Target, a CoA-binding protein from Lentisphaerota: MNAGKNSNIVVLGASNKPEKYSYMAVDMLKSHGFNVIPVHPSGISVCNLDTKRSLLEINASIDTLSIYVNSSLSSRESEAILKLNPRRIIFNPGTENPSLENICSQKGIEVIHACTLVLLRTSSF

Starting minibinder: DDEELRRLRRRTLRRVRREARREGVKSPREFSYLFQKQFAPIILKIPEPVSRRLARYFRRFVRRVL

All structures and binding outcomes here are computer predictions, not measurements.

Round 1. What does Lys37→Thr + Ile43→Val do to the binder? Lys37 rests on target Pro93, while loop residue Ile43 contacts target Val118 and Arg121, hydrogen-bonding to the latter through its backbone.

Result: The modelled interaction gets much weaker, and the starting design remains the current lead. No reliable pose emerges, and neither edit can be blamed alone.

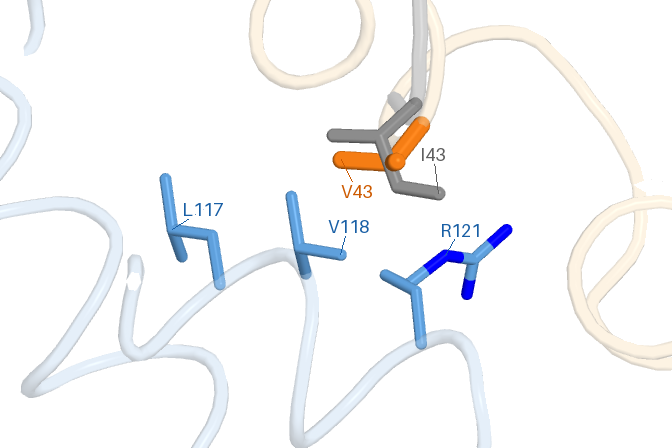
Ile43→Val, old side chain gray and new orange, with target Leu117, Val118 and Arg121 in blue. In every panel, a dashed line is a polar contact in that particular model; the text counts only contacts that most of the models share.

Round 2. How does Phe39→Leu + Ser51→Ala fare? Phe39, in helix 2, only grazes target Val118; Ser51, in helix 3, lies against target Arg121.

Result: The calculation favors the pair, which becomes the current lead. Leu39 settles against Val118 and Ala51 keeps the Arg121 contact, although binder Glu48 loses its salt bridge to that arginine. A closer hydrophobic fit may explain the gain.

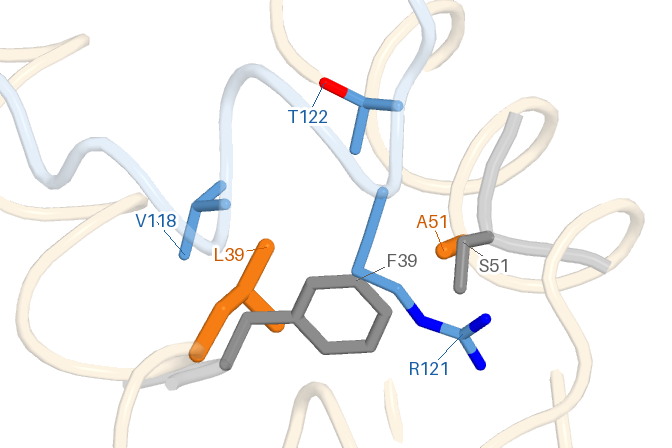
Phe39→Leu + Ser51→Ala with target Val118, Arg121 and Thr122.

Round 3. What follows from Tyr33→Glu + Arg52→Glu? Tyr33, in helix 2, sits against target Pro93, His113 and Ala114 and hydrogen-bonds to target Glu96. Arg52, in helix 3, contacts target Thr122.

Result: The edits are strongly disfavored and dropped, with no dependable pose. Losing the ring and placing a negative charge near Glu96 could both contribute.

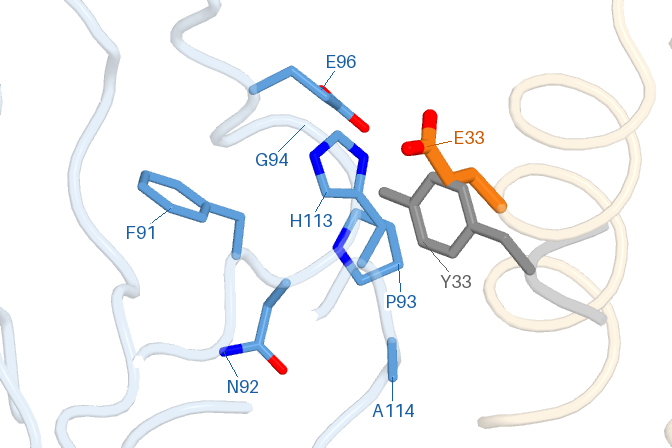
Tyr33→Glu with target Pro93, Glu96, His113 and Ala114.

Round 4. What about Tyr33→Ser + Ala55→Gln? Tyr33 occupies the patch around target Pro93, and Ala55, in helix 3, meets target Thr122.

Result: The modelled interaction weakens sharply, so the current lead stands. The binder cannot be placed with confidence. Serine may be too short to replace tyrosine, or glutamine too bulky beside Thr122.

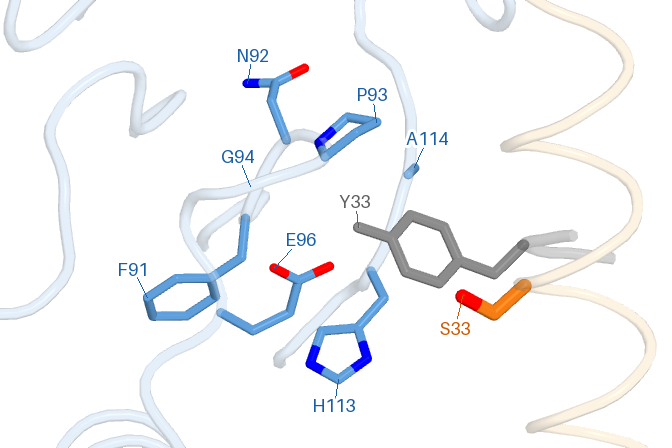
Tyr33→Ser, overlaid on the earlier pose, with target Pro93, Glu96 and His113.

Round 5. How does the calculation treat Gln36→Val + Lys37→Thr? Gln36, in helix 2, contacts target Ala114 and Val118 and hydrogen-bonds to the backbone of target Cys115. Lys37 touches target Pro93.

Result: It strongly disfavors the pair, which is discarded without a convincing pose. One possible cause is that valine's side chain cannot form the hydrogen bond.

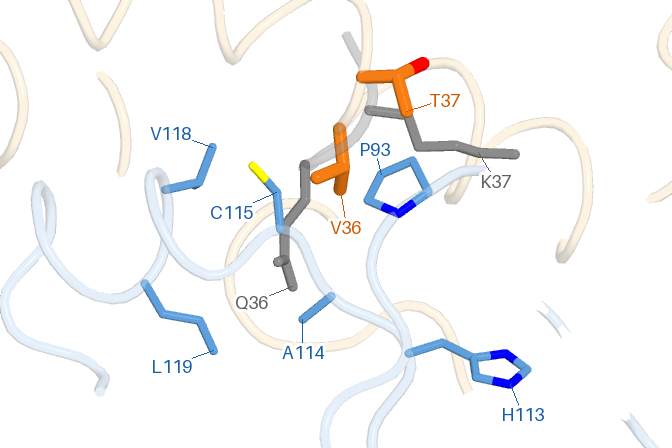
Gln36→Val + Lys37→Thr with target Pro93, Ala114, Cys115 and Val118.

Round 6. What does Gln36→His do alone? It replaces the same glutamine beside target Ala114, Cys115 and Val118.

Result: The modelled interaction gets stronger, and the edit is kept. His36 preserves the hydrogen bond and earlier contacts while adding packing against target Cys115 and Leu119; binder Ile43 also reaches target Leu117. The compact polar ring appears to fill the site better.

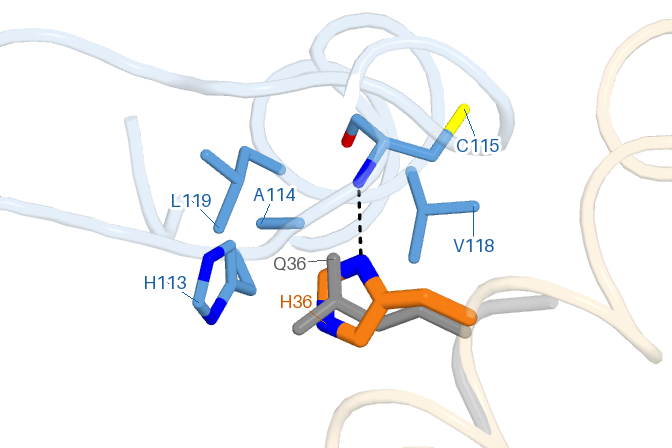
Gln36→His with target Ala114, Cys115, Val118 and Leu119.

Round 7. What comes of Leu44→Met + Arg52→Lys? Leu44, in the loop, touches target Met24. Arg52 contacts target Thr122 and, in the current lead, hydrogen-bonds to target Ser123.

Result: The pair is favored and carried forward. Met44 retains Met24 and extends to target Met28, Leu117 and Arg121, while Lys52 reproduces arginine's contacts. Flexible methionine plausibly suits this largely hydrophobic patch, though its effect is not isolated.

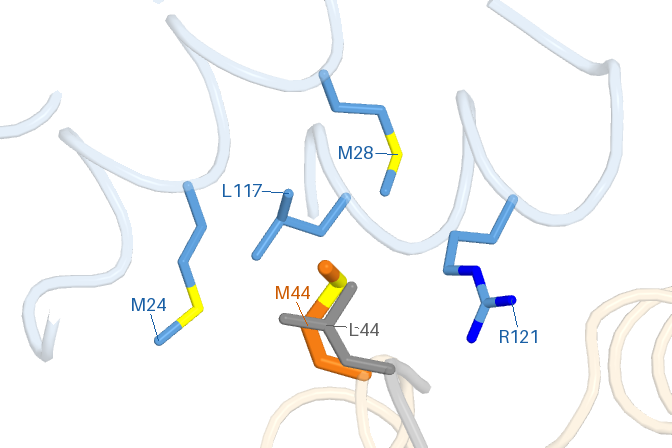
Leu44→Met with target Met24, Met28, Leu117 and Arg121.

Round 8. How does His36→Met + Ala40→Ser compare? His36 hydrogen-bonds to the backbone of target Cys115, and Ala40, in helix 2, rests against the same residue.

Result: The modelled interaction is far weaker, and neither edit stays. Met36 merely brushes target Val118, and Ser40 hardly reaches Cys115 or Val118. Binder Arg59 gains a hydrogen bond to target Ser124, apparently too little to offset the lost bond and packing.

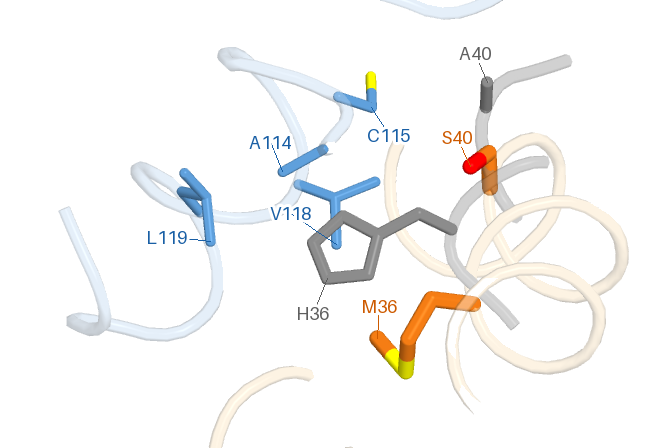
His36→Met + Ala40→Ser with target Ala114, Cys115, Val118 and Leu119.

Round 9. What happens with Lys52→Ile + Ala55→Leu? Both old residues contact target Thr122, and Lys52 hydrogen-bonds to target Ser123.

Result: The calculation disfavors the pair, leaving the current lead in place. Both new residues still touch Thr122, but the Ser123 bond disappears as binder Arg59 gains one to target Ser124. Extra bulk at position 55 may be unwelcome.

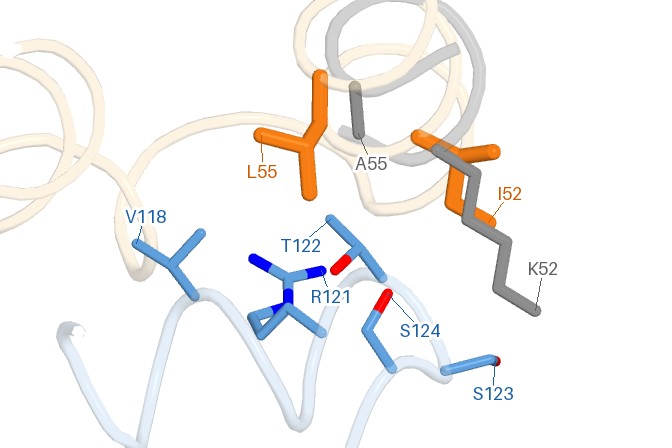
Lys52→Ile + Ala55→Leu with target Thr122, Ser123 and Ser124.

Round 10. What is the effect of Tyr33→Phe + Ala40→Leu? Tyr33 hydrogen-bonds to target Glu96 amid target Pro93, His113 and Ala114; Ala40 contacts target Cys115.

Result: The modelled interaction gets weaker, so the edits are dropped. Phe33 contacts only target Tyr21 and Pro93, and Leu40 meets target Tyr21 and Leu117. Losing the hydroxyl, adding bulk, or both may shift helix 2.

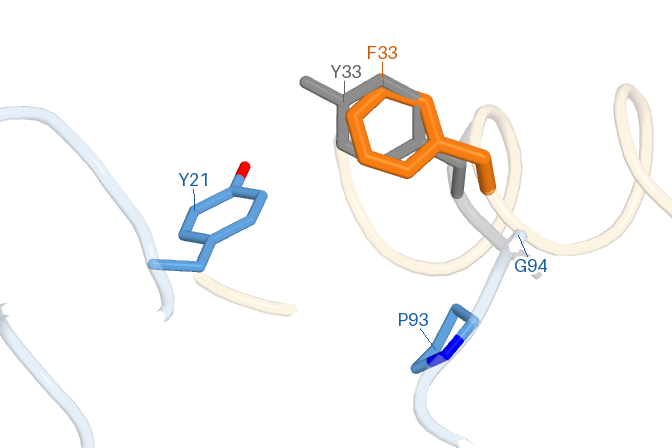
Tyr33→Phe, the old binder overlaid on the new pose, with target Tyr21, Pro93 and Gly94.

Round 11. How about Ala40→Val + Arg59→Phe? Ala40 sits against target Cys115, while Arg59, in helix 3, skims target Ser124.

Result: Heavily disfavored, this variant yields no reliable pose and is set aside. Valine's branched side chain may fit poorly in helix 2, but no contacts are available to confirm it.

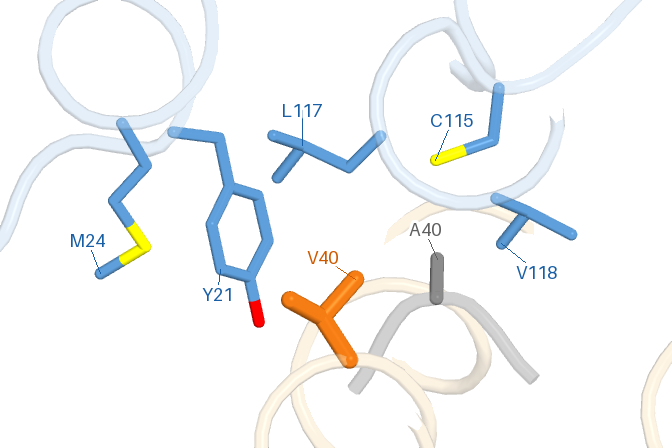
Ala40→Val with target Tyr21, Cys115, Leu117 and Val118.

Round 12. What does Ile46→Gln + Lys52→Val bring? Loop residue Ile46 hydrogen-bonds through its backbone to target Arg121; Lys52 engages target Thr122 and Ser123.

Result: A much weaker modelled interaction leaves the current lead unchanged. The pose is uncertain. Glutamine could make the same backbone bond, so any harm at position 46 may come through the loop's shape.

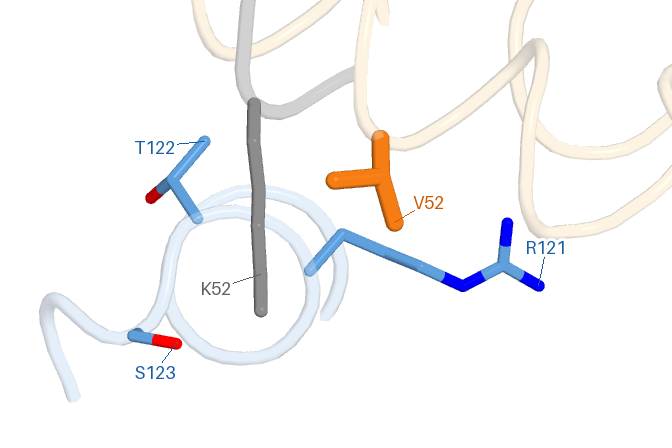
Lys52→Val with target Arg121, Thr122 and Ser123.

Round 13. What does Glu48→Asp change? Glu48, in helix 3, lies against target Arg121.

Result: The edit is disfavored and not kept. Asp48 forms a salt bridge with Arg121, but binder Met44 loses its contact with that arginine. The new charge pair may cost more in packing than it returns.

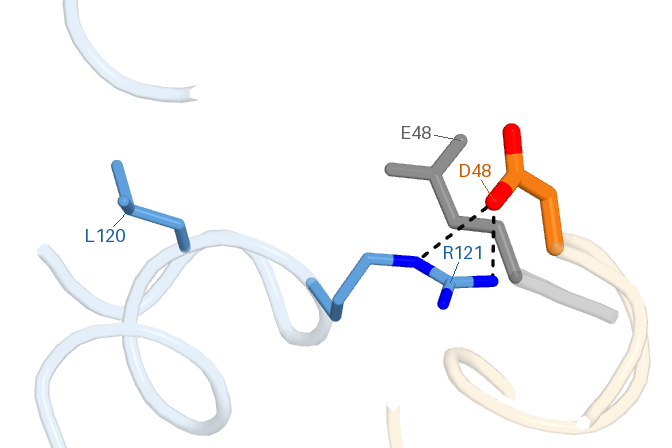
Glu48→Asp with target Leu120 and Arg121.

Round 14. How does Ile46→Pro + Ala55→Leu turn out? The backbone of Ile46 bonds to target Arg121, and Ala55 touches target Thr122.

Result: The modelled interaction weakens greatly, no trustworthy pose remains, and the pair is dropped. Proline could distort the loop, and leucine could crowd Thr122.

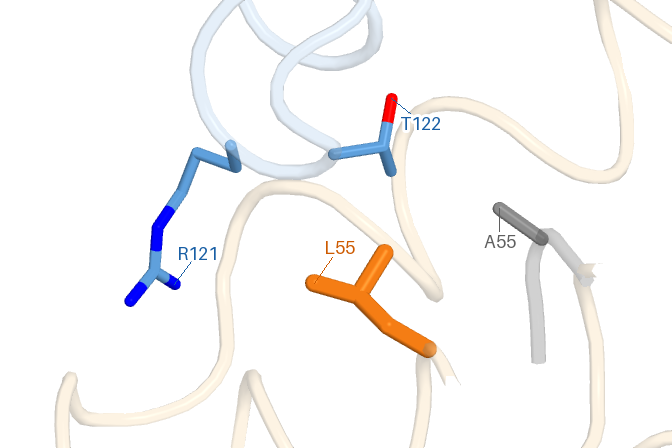
Ala55→Leu, overlaid on the earlier pose, with target Arg121 and Thr122.

Round 15. What follows Ala40→Val + Ala51→Gly? Ala40 contacts target Cys115, while Ala51 now only brushes target Arg121 and Thr122.

Result: The calculation strongly disfavors the variant and cannot place it reliably, so the current lead holds. Valine at 40 is again a suspect, although glycine may also loosen helix 3.

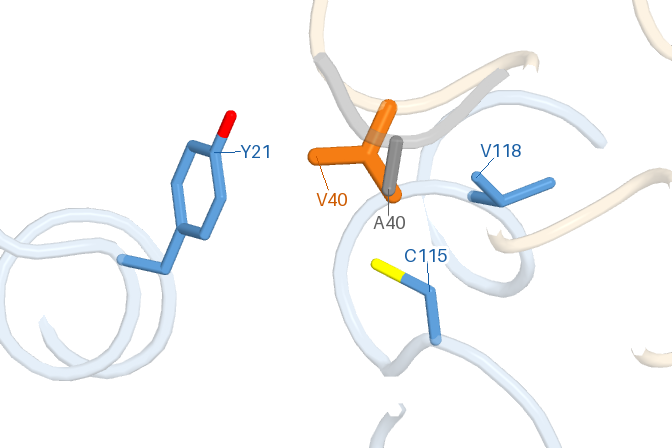
Ala40→Val with target Tyr21, Cys115 and Val118.

Round 16. What does Pro41→Glu do? Pro41, in the loop after helix 2, makes only glancing contact with target Tyr21.

Result: The modelled interaction gets far weaker, with no settled pose, and proline stays. So faint a contact does not explain the loss. Proline's rigidity may shape the loop, or the new charge may be poorly tolerated.

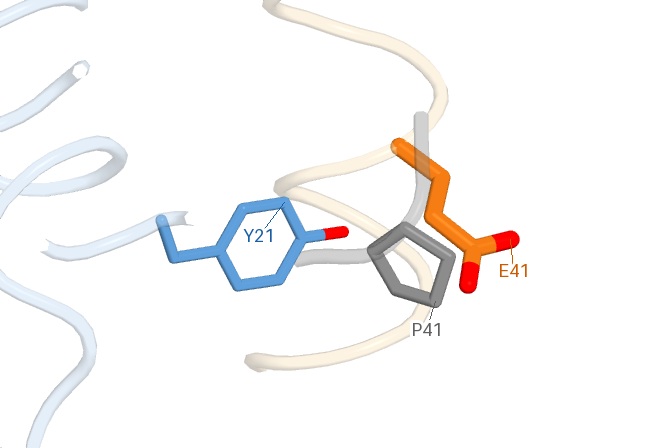
Pro41→Glu with target Tyr21.

Round 17. How does Lys26→Arg + Ala55→Gly fare? Lys26, in an earlier loop, has no lasting target contact; Ala55 rests on target Thr122.

Result: Favored by the calculation, this becomes the current lead. Arg26 makes no consistent contact, and Gly55 scarcely meets Thr122. Binder Ala51 closes against target Arg121 and binder Arg59 hydrogen-bonds to target Ser124, while binder Lys52 releases target Thr122 and Ser123. Removing the methyl group may let helix 3 reseat, but the edits are not tested separately.

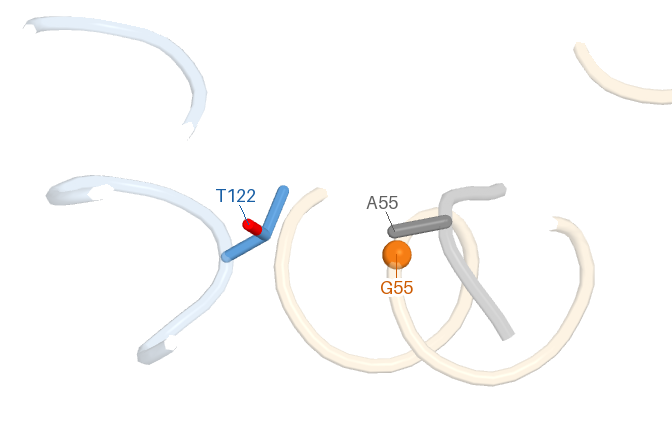
Ala55→Gly with target Thr122.

Round 18. What comes of His36→Trp + Met44→Ile? His36 contacts target Ala114, Cys115, Val118 and Leu119, bonding to the Cys115 backbone. Met44 touches target Met28, Leu117 and Arg121.

Result: The modelled interaction is much weaker, and the pair is rejected. Trp36 bonds instead to the backbone of target His113 and loses Leu119, while Ile44 reaches only target Tyr21 and Leu117. Binder Tyr33 loses its hydrogen bond to target Glu96 and its contacts with target Pro93 and Ala114. Despite new contacts elsewhere, helix 2 seems unfavorably displaced.

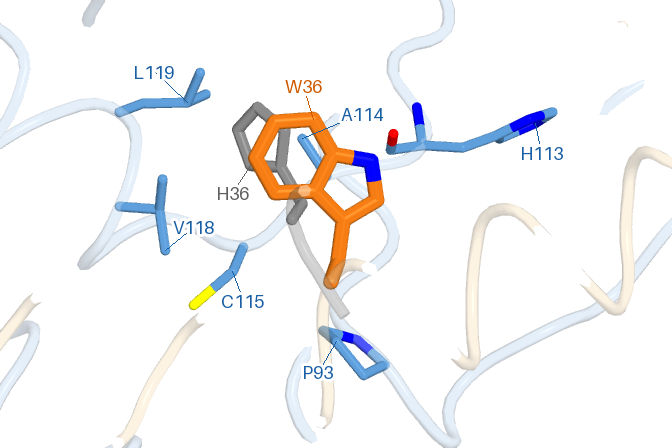
His36→Trp with target His113, Ala114, Cys115 and Val118.

The best design overall comes from round 17, with a modelled interaction far stronger than at the start. It carries Lys26→Arg + Gln36→His + Phe39→Leu + Leu44→Met + Ser51→Ala + Arg52→Lys + Ala55→Gly.

Final sequence: DDEELRRLRRRTLRRVRREARREGVRSPREFSYLFHKQLAPIIMKIPEPVAKRLGRYFRRFVRRVL

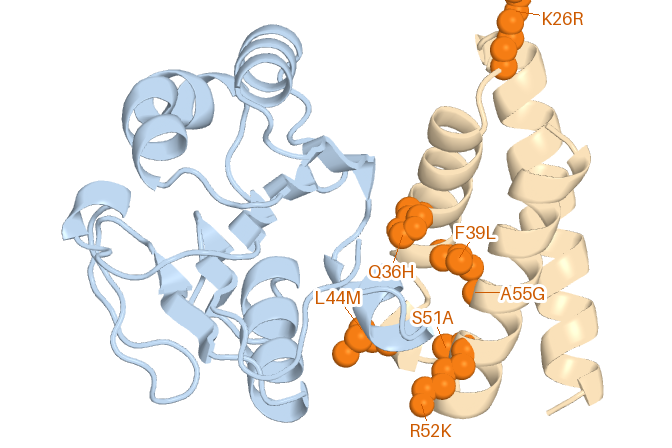
The final complex, target pale blue and binder pale orange, with side chains that differ from the start as orange spheres.

The predictions favor a binder whose helix 2 combines packing with hydrogen bonds: tyrosine at 33 to reach target Glu96, and histidine at 36 to reach the backbone of target Cys115. His36 is the only gain traced to a single edit, so preferences drawn from paired edits are more tentative. Hydrophobic binder residues Leu39, Ile43 and Met44 together cover target Met28, Leu117 and Val118, while binder Lys37 rests on target Pro93.

The favored binder also keeps Pro41 and a loop whose backbone at 43 and 46 hydrogen-bonds to target Arg121. It stays small at 40 and 51 with alanine, and at 55 with glycine. The predictions argue against replacing binder Tyr33, Ala40, Pro41 or Ile46, putting a nonpolar or oversized side chain at 36, enlarging 55, or gaining a salt bridge at the expense of packing.